# A nanobody at the helices and loops of a YlxR domain

A tyrosine on a helix, with a serine and a leucine about one turn further along, is the landmark of this site on the YlxR domain-containing protein from Corynebacterium. Its side chain offers a partner both a broad aromatic face and a polar tip. The binder is a nanobody of 115 residues.

Target sequence: MHRQGSTPVRKRTCIATRTRCSDTRMLRVVLRQDGASQDGSSKKEAVIIPDPSRSLPGRGAWIIPTAENFERARQRRAFERALRVSGKADTRQIGEYIESLESGSVTAT

Starting nanobody: QLQLVESGGGLVQAGGSMRLSCAASRNIADYIMGWHRQAPGKQRELVAKIALDIAKYADSVKGRFTISRDNTKNTVYLQMNSLKVEDTAVYYCAANELFKTETYWGQGTQVTVSS

Co-folded model of the target and the binder:
């Protein structure tokens, strides 16, 4: 029995590699829930944010969090397709999270 | 503010094992947690870090040390096996919050490996 919640090990498809793996090694990402546009503009870039605690509502996508996988998913619009976003999404926060995982120091900055 | 408290350090003979613990004052699921060490006269160096059950290790400890965490206890562990005299250092727990540049540090626990 796992003590951090009731969820047993689950398998998810990585959007970058398209392989099915245990989700314990994956980053969940979600579309940030925004309200309707407040300024009357119809131009609004969707923002995709990391959900490492798996607590955010909405449709999720899963990625093995390496720089290679992030760049592959970004170039192939895999984030947008998985989250059903029309047009290009802002994935900067995903990249920043993955960079933090891969850095050799937590004392930088 | 996140507070980190290390425990489990002490004196151990070379070839021995020791387990360090780091208790956090709140939920750590969104943090990148790590262990650093500083030997006398040397710069603090990363030993291991963990997020999403993905662990990364310094080359000098790979295969000998294992980082793990228990989110239900807000605790991170460092299991150190096959200890060497060069592993002697003060070991610090560190936490880096998602989207923040600030690193939280514990006060450290001394590990001394005697030959």
């Amino acid at each position: 029995m796992h003590r951090q919640g009731s969820t047993p090990v689950r398998k998810r498809t990585c959007i970058a590699t398209r392989t099915r793996c245990s989700d314990t090694r994956m980053l969940r990402v979600v579309l940030r829930q925004d309200g309707a546009s407040q300024d009357g503009s119809s131009k609004k870039e969707a923002v995709i944010i990391p959900d490492p605690s798996r607590s955010l509502p909405g449709r999720g996508a899963w990625i093995i969090p390496t720089a290679e996988n992030f760049e592959r998913a970004r170039q192939r619009r895999a984030f947008e397709r998985a989250l059903r976003v029309s047009g290009k999404a802002d994935t900067r926060q995903i990249g920043e999270y993955i960079e933090s995982l891969e850095s050799g120091s937590v004392t930088a900055t | 503010q996140l507070q980190l408290v290390e425990s489990g350090g002490g004196l151990v003979q070379a070839g021995g094992s020791m387990r360090l613990s780091c208790a956090a004052s709140r939920n750590i699921a969104d943090y990148i947690m790590g262990w650093h060490r500083q030997a006398p006269g040397k710069q603090r160096e990363l030993v291991a870090k963990i997020a999403l059950d993905i662990a990364k290790y310094a080359d000098s400890v790979k295969g000998r040390f294992t980082i793990s965490r228990d989110n239900t206890k807000n605790t991170v562990y460092l299991q150190m096996n096959s200890l060497k005299v060069e592993d002697t250092a003060v070991y610090y727990c560190a936490a880096n919050e998602l989207f923040k540049t600030e690193t939280y540090w514990g006060q450290g626990t001394q590990v001394t490996v005697s030959s």

All structures and outcomes here are computed predictions, not measurements, and real binding may differ. Numbering runs sequentially along each chain and follows no antibody scheme. Each variant makes one swap in the incumbent, the best design so far, and is compared with it.

## CDR3 and the target helix

At a glance, F99P seems to help predicted binding greatly. With phenylalanine at this CDR3 position, the starting nanobody cannot be placed reliably on the target. With proline it takes a defined pose, in which Pro99 rests against the target's helical Gln93. Proline restricts the backbone and presents a compact ring, so it may both shape the loop and fit the helix surface. This variant becomes the incumbent.

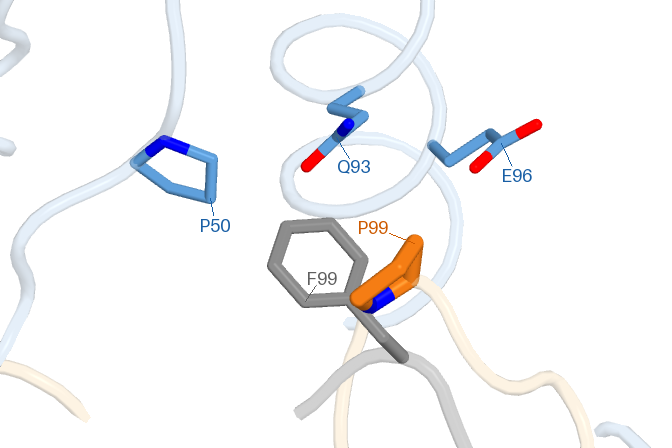
F99P near the target's Pro50, Gln93 and Glu96, with the old side chain in gray, the new one in orange and target residues in blue. The close-ups each come from a single predicted structure, whose polar contacts are dashed; the text counts only contacts that most of the models share.

## CDR2 beside the target's Tyr97 and Leu101

Consider K56I. Relative to the incumbent, predicted affinity is essentially unchanged. Lys56 in CDR2 only grazes the target's Leu101, whereas isoleucine lies more fully against it. Pairing two aliphatic side chains looks attractive, but the added contact brings no evident benefit, and Lys56 stays.

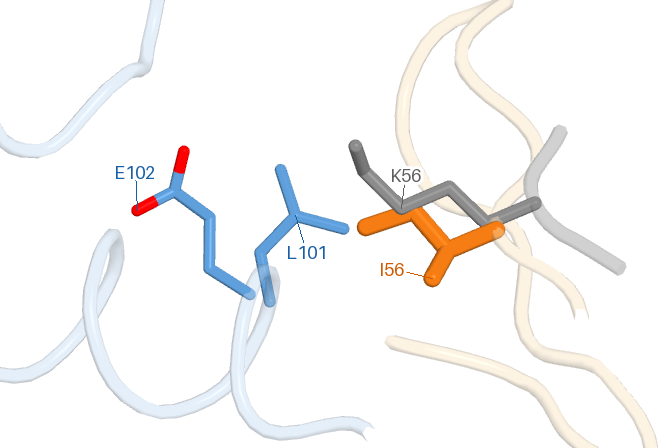
K56I with the target's Leu101 and Glu102.

K56M weakens modelled binding. The lysine's light touch on the target's Leu101 gives way to methionine lying against the neighbouring Glu102. A neutral, greasy chain may be a poorer companion for that acidic residue, although loss of charge alone cannot be the reason, since isoleucine is tolerated. The swap is dropped.

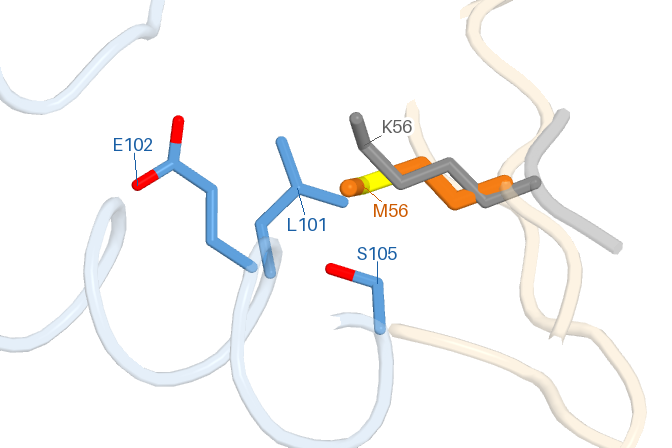
K56M with the target's Leu101, Glu102 and Ser105.

A51V appears to hurt predicted binding severely. Ala51 in CDR2 just brushes the target's Tyr97 and Leu101, and with valine the nanobody has no dependable placement. Valine branches close to the backbone and may crowd the helix or distort its own loop. A light contact need not mean there is room to fill, and alanine is retained.

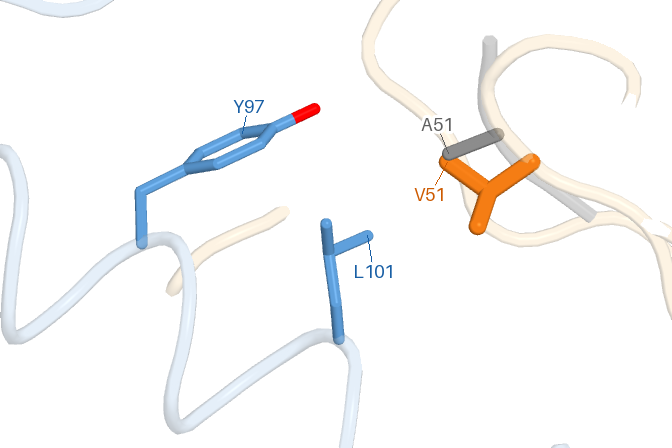
A51V beside the target's Tyr97 and Leu101.

Take L52W, which lowers computed affinity far below the incumbent's. The binder's Leu52 nestles among the target's Leu27, Pro52 and Tyr97, a hydrophobic cluster where a strand, a loop and the helix meet. With tryptophan, no trustworthy pose emerges. The indole is hydrophobic too, so its size and shape are the likely trouble. Leucine stays.

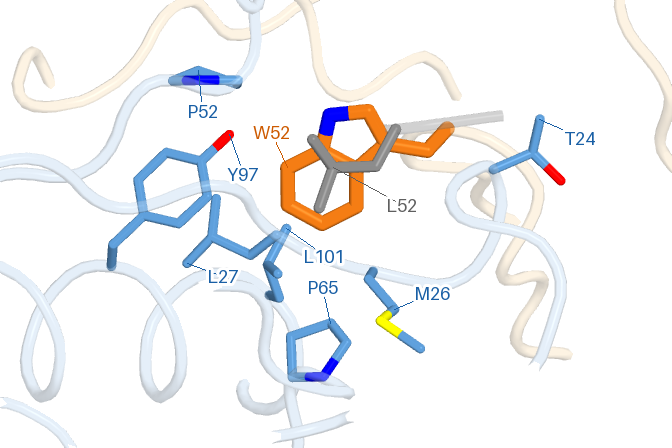
L52W among target residues including Leu27, Pro52, Pro65 and Tyr97.

## The contact at the target's Gln93

P99T weakens predicted binding. Proline leans on the target's Gln93, while threonine keeps no consistent contact with the target. Its hydroxyl could in principle bond to a glutamine, but the ring's shape or its restraint on CDR3 seems to count for more. Pro99 is kept.

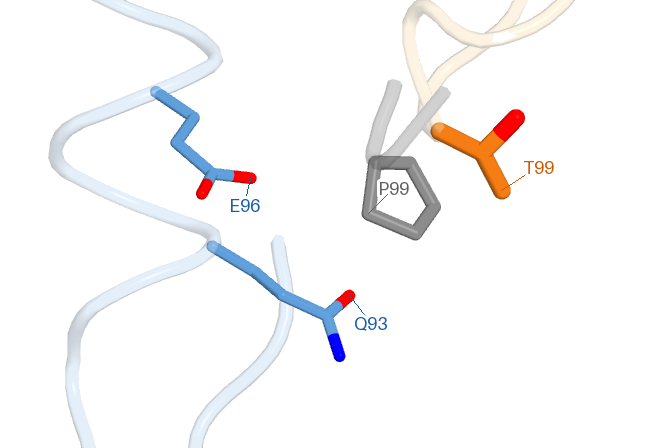
P99T with the target's Gln93 and Glu96.

## The aliphatic side chains of CDR2

In brief, I54L seems to hurt modelled binding. The binder's Ile54 lies against both Arg25 and Pro65 in the target's loops, but leucine reaches only Pro65. Arginine's hydrocarbon stem can serve as a packing surface, and moving the branch point apparently forfeits it, even though the two isomers are equal in size. The incumbent stands.

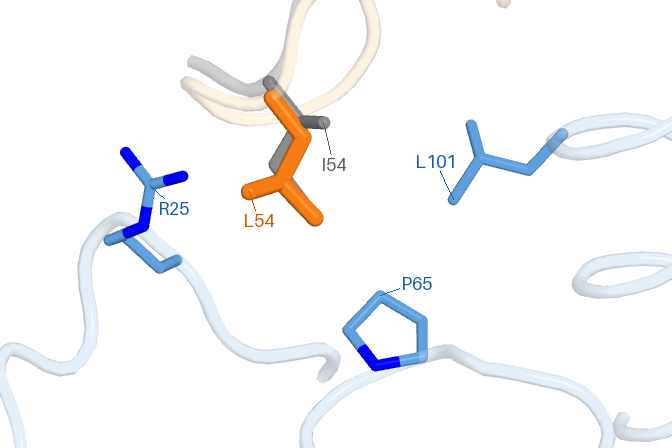
I54L with the target's Arg25, Pro65 and Leu101.

Consider L52D. Against the incumbent, expected affinity falls sharply. Leucine's fit against the target's Leu27, Pro52 and Tyr97 is replaced by a complex too uncertain to interpret. Burying a carboxylate there would probably strip it of water without supplying a charged partner. The swap is set aside.

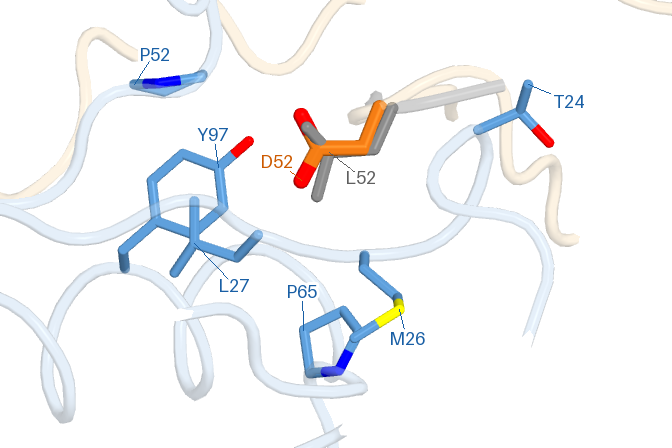
L52D laid onto the earlier design's pose, with target residues including Leu27, Pro52 and Tyr97.

I54S greatly weakens predicted binding. Isoleucine spans the target's Arg25 and Pro65, and with serine in its place the nanobody finds no reliable pose. A small polar side chain presumably gives up the nonpolar surface that leucine partly preserves, which would explain the heavier penalty. Ile54 remains.

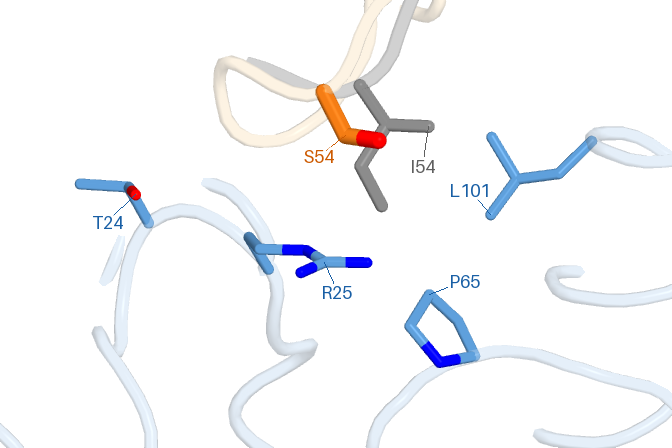
I54S with the target's Thr24, Arg25, Pro65 and Leu101.

## CDR1 and the target loop around Ser53

D30I looks harmful to computed binding. The binder's Asp30 sits close to the target's Asp51, an apparent conflict of like charges, but it also hydrogen-bonds to the backbone and side chain of the target's Ser53. Isoleucine trades all this for contact with the target's Pro52. Elsewhere, the binder's Ile32 loses the target's Tyr97, and framework Leu46 loses the target's Gly104. The hydrogen bonds may help align the wider interface, outweighing the repulsion. Asp30 is kept.

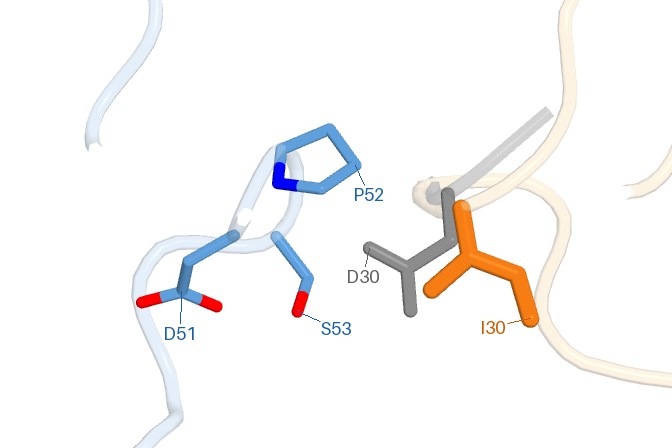
D30I beside the target's Asp51, Pro52 and Ser53.

Now take A29L, which raises predicted affinity above the incumbent's. Alanine and leucine at this CDR1 position both rest on the target's Ser53. The longer side chain may cover that loop more fully, though no new partner accounts for the gain. The variant becomes the incumbent, carrying Leu29 along with Pro99.

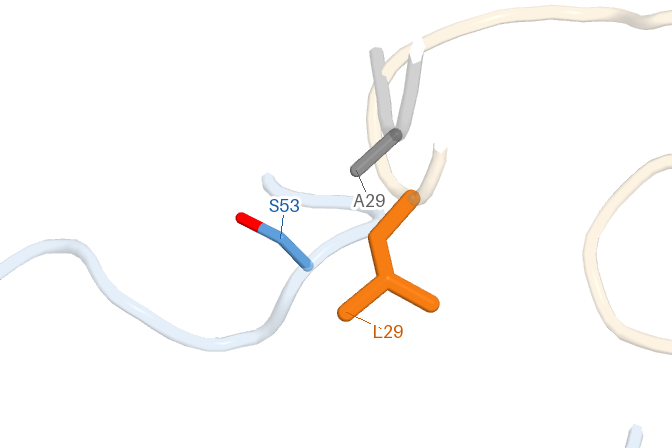
A29L with the target's Ser53.

## Along the target helix

P99F greatly weakens modelled binding. This time the phenylalanine variant can be placed, and its ring touches the target's Pro50 as well as Gln93, the partner it shares with proline. Wider contact is therefore no guarantee of a better design. Since threonine also falls short, proline's control of the backbone is a plausible source of its advantage. The incumbent keeps Pro99.

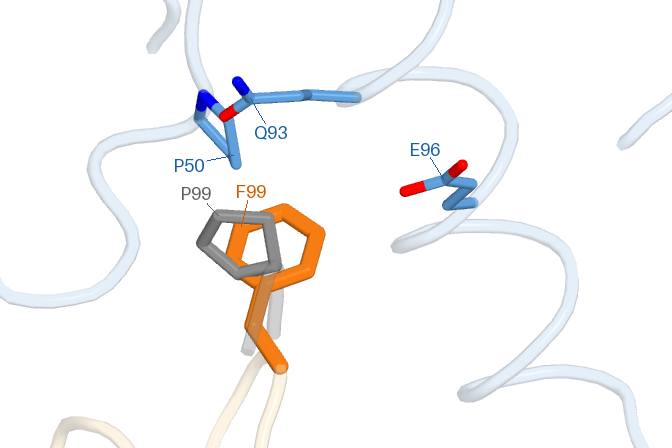
P99F with the target's Pro50, Gln93 and Glu96.

K49N seems to do serious harm to predicted binding. Lys49 in CDR2 lies along the target's Leu101 and hydrogen-bonds to the backbone of Ser100 and Ser103, where the helix ends. Exposed carbonyls at such a helix end generally suit a positive amine. The shorter, neutral asparagine bonds to the backbone of the target's Ser100 and Leu101, and the pose shifts. The binder's Asp53 gains packing and a backbone-to-backbone hydrogen bond with the target's Thr24, while the binder's Leu52 parts from Tyr97. The new contacts apparently fail to compensate, and lysine stays.

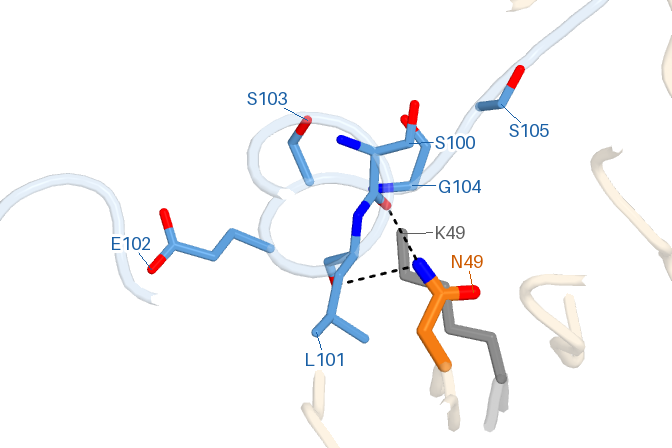
K49N with the target's residues from Ser100 to Ser105.

Consider I32L. Computed affinity drops far below that of the incumbent. Ile32 in CDR1 bridges adjacent turns of the target helix, touching Tyr97, Ser100 and Leu101. Leucine retains only Ser100, and the loss of the hydrophobic partners is the likely cost. As at binder position 54, the isomers are not interchangeable, and isoleucine is retained.

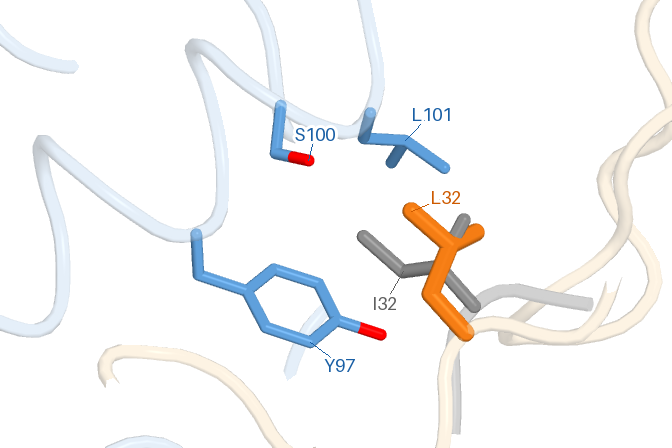
I32L against the target's Tyr97, Ser100 and Leu101.

## Around the target's Tyr97

L52D, now made in the incumbent that carries Leu29, greatly weakens predicted binding. Once more, removing the leucine that meets the target's Leu27, Pro52 and Tyr97 leaves no credible pose. The change in CDR1 does not offset what is probably a mismatch between a charge and a nonpolar patch. Leu52 stays.

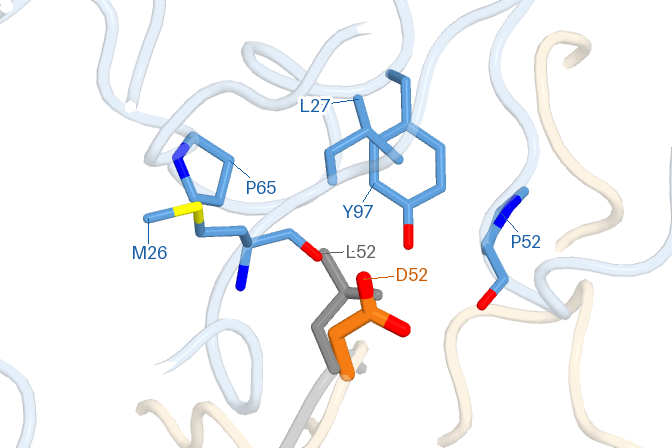
L52D overlaid on the earlier design's pose, with the target's Met26, Leu27, Pro52, Pro65 and Tyr97.

At a glance, L98P seems to help modelled binding. Leu98 in CDR3 contacts the target's Tyr97, and proline keeps that contact while also meeting Ser100. Proline rings often sit well against aromatic ones, and consecutive prolines may hold CDR3 in a shape that follows the helix. Pro98 joins Leu29 and Pro99 in the new incumbent.

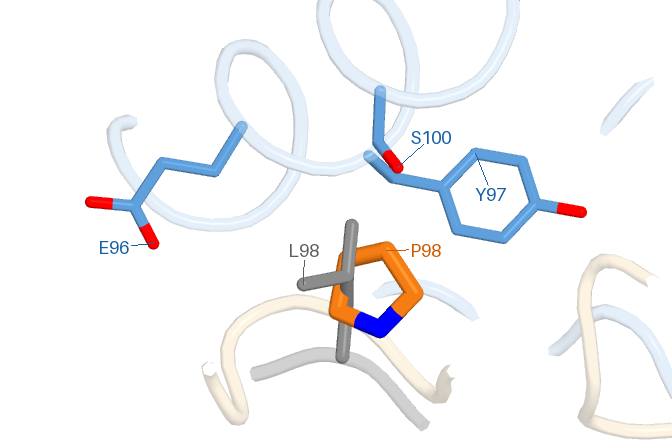
L98P with the target's Glu96, Tyr97 and Ser100.

Take E97N. Relative to the incumbent, expected affinity is neither clearly raised nor lowered. The binder's Glu97 makes no lasting contact with the target, and neither does asparagine. Although it lies between contacting residues of CDR3, its charge seems to matter little. The incumbent keeps Glu97.

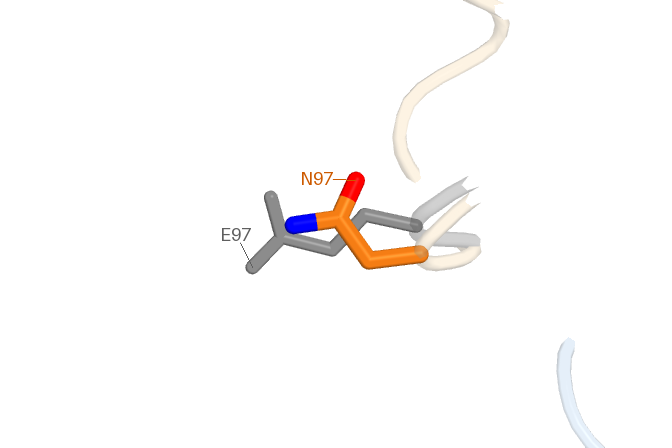
E97N in the binder, with no target residue close enough to be drawn.

I32M weakens predicted binding. Methionine touches the target's Tyr97, Ser100 and Leu101 just as isoleucine does, so the contacts alone do not explain the loss. Its flexible chain may fit less snugly or cost more to immobilize, while keeping those partners may be why it fares less badly than leucine. The swap is not carried forward.

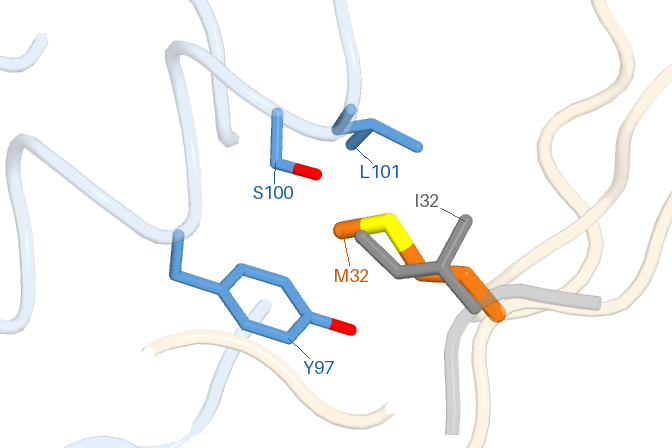
I32M against the target's Tyr97, Ser100 and Leu101.

## The whole interface

The best design overall combines A29L, L98P and F99P. Its predicted binding is far better than that of the starting nanobody, and its interface is modelled with confidence.

Final nanobody: QLQLVESGGGLVQAGGSMRLSCAASRNILDYIMGWHRQAPGKQRELVAKIALDIAKYADSVKGRFTISRDNTKNTVYLQMNSLKVEDTAVYYCAANEPPKTETYWGQGTQVTVSS

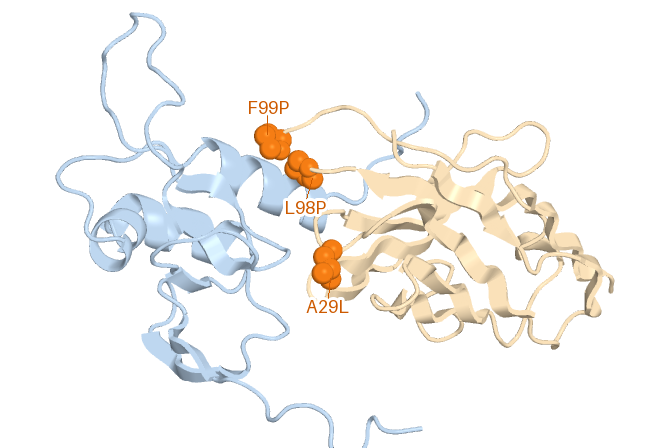
The whole final complex, with the target in pale blue, the binder in pale orange and the side chains that differ from the start as orange spheres.

The predictions favor a binder that surrounds the target's Tyr97 with closely fitted nonpolar side chains. Ile32 spans the helix, Leu52 meets the tyrosine together with the target's Leu27 and Pro52, and Pro98 covers it alongside Ser100. Pro99 continues along the helix to Gln93, while Ile54 extends the interface to the target's Arg25 and Pro65. Leucine is preferred to alanine at binder position 29. Framework Leu46 rests on the target's Gly104, though no swap tests it.

The favored polar contacts are equally specific: a long, positive Lys49 reaching the backbone at the helix end, and Asp30 bonding to the target's Ser53 despite a nearby like charge. The binder's Asn96 also hydrogen-bonds to the target's Ser100, but its contribution is untested. Binder position 97 tolerates asparagine, and position 56 tolerates isoleucine but loses ground with methionine.

On the binder, the predictions disfavor valine in place of Ala51, a bulky aromatic or an acid at 52, serine at 54, and phenylalanine or threonine at 99. They also disfavor shortening Lys49 to asparagine and exchanging the hydrogen bonds of Asp30 for hydrophobic contact. Even conservative replacements of Ile32 and Ile54 carry a predicted cost, which suggests that this target asks for a particular side-chain shape as much as for hydrophobicity.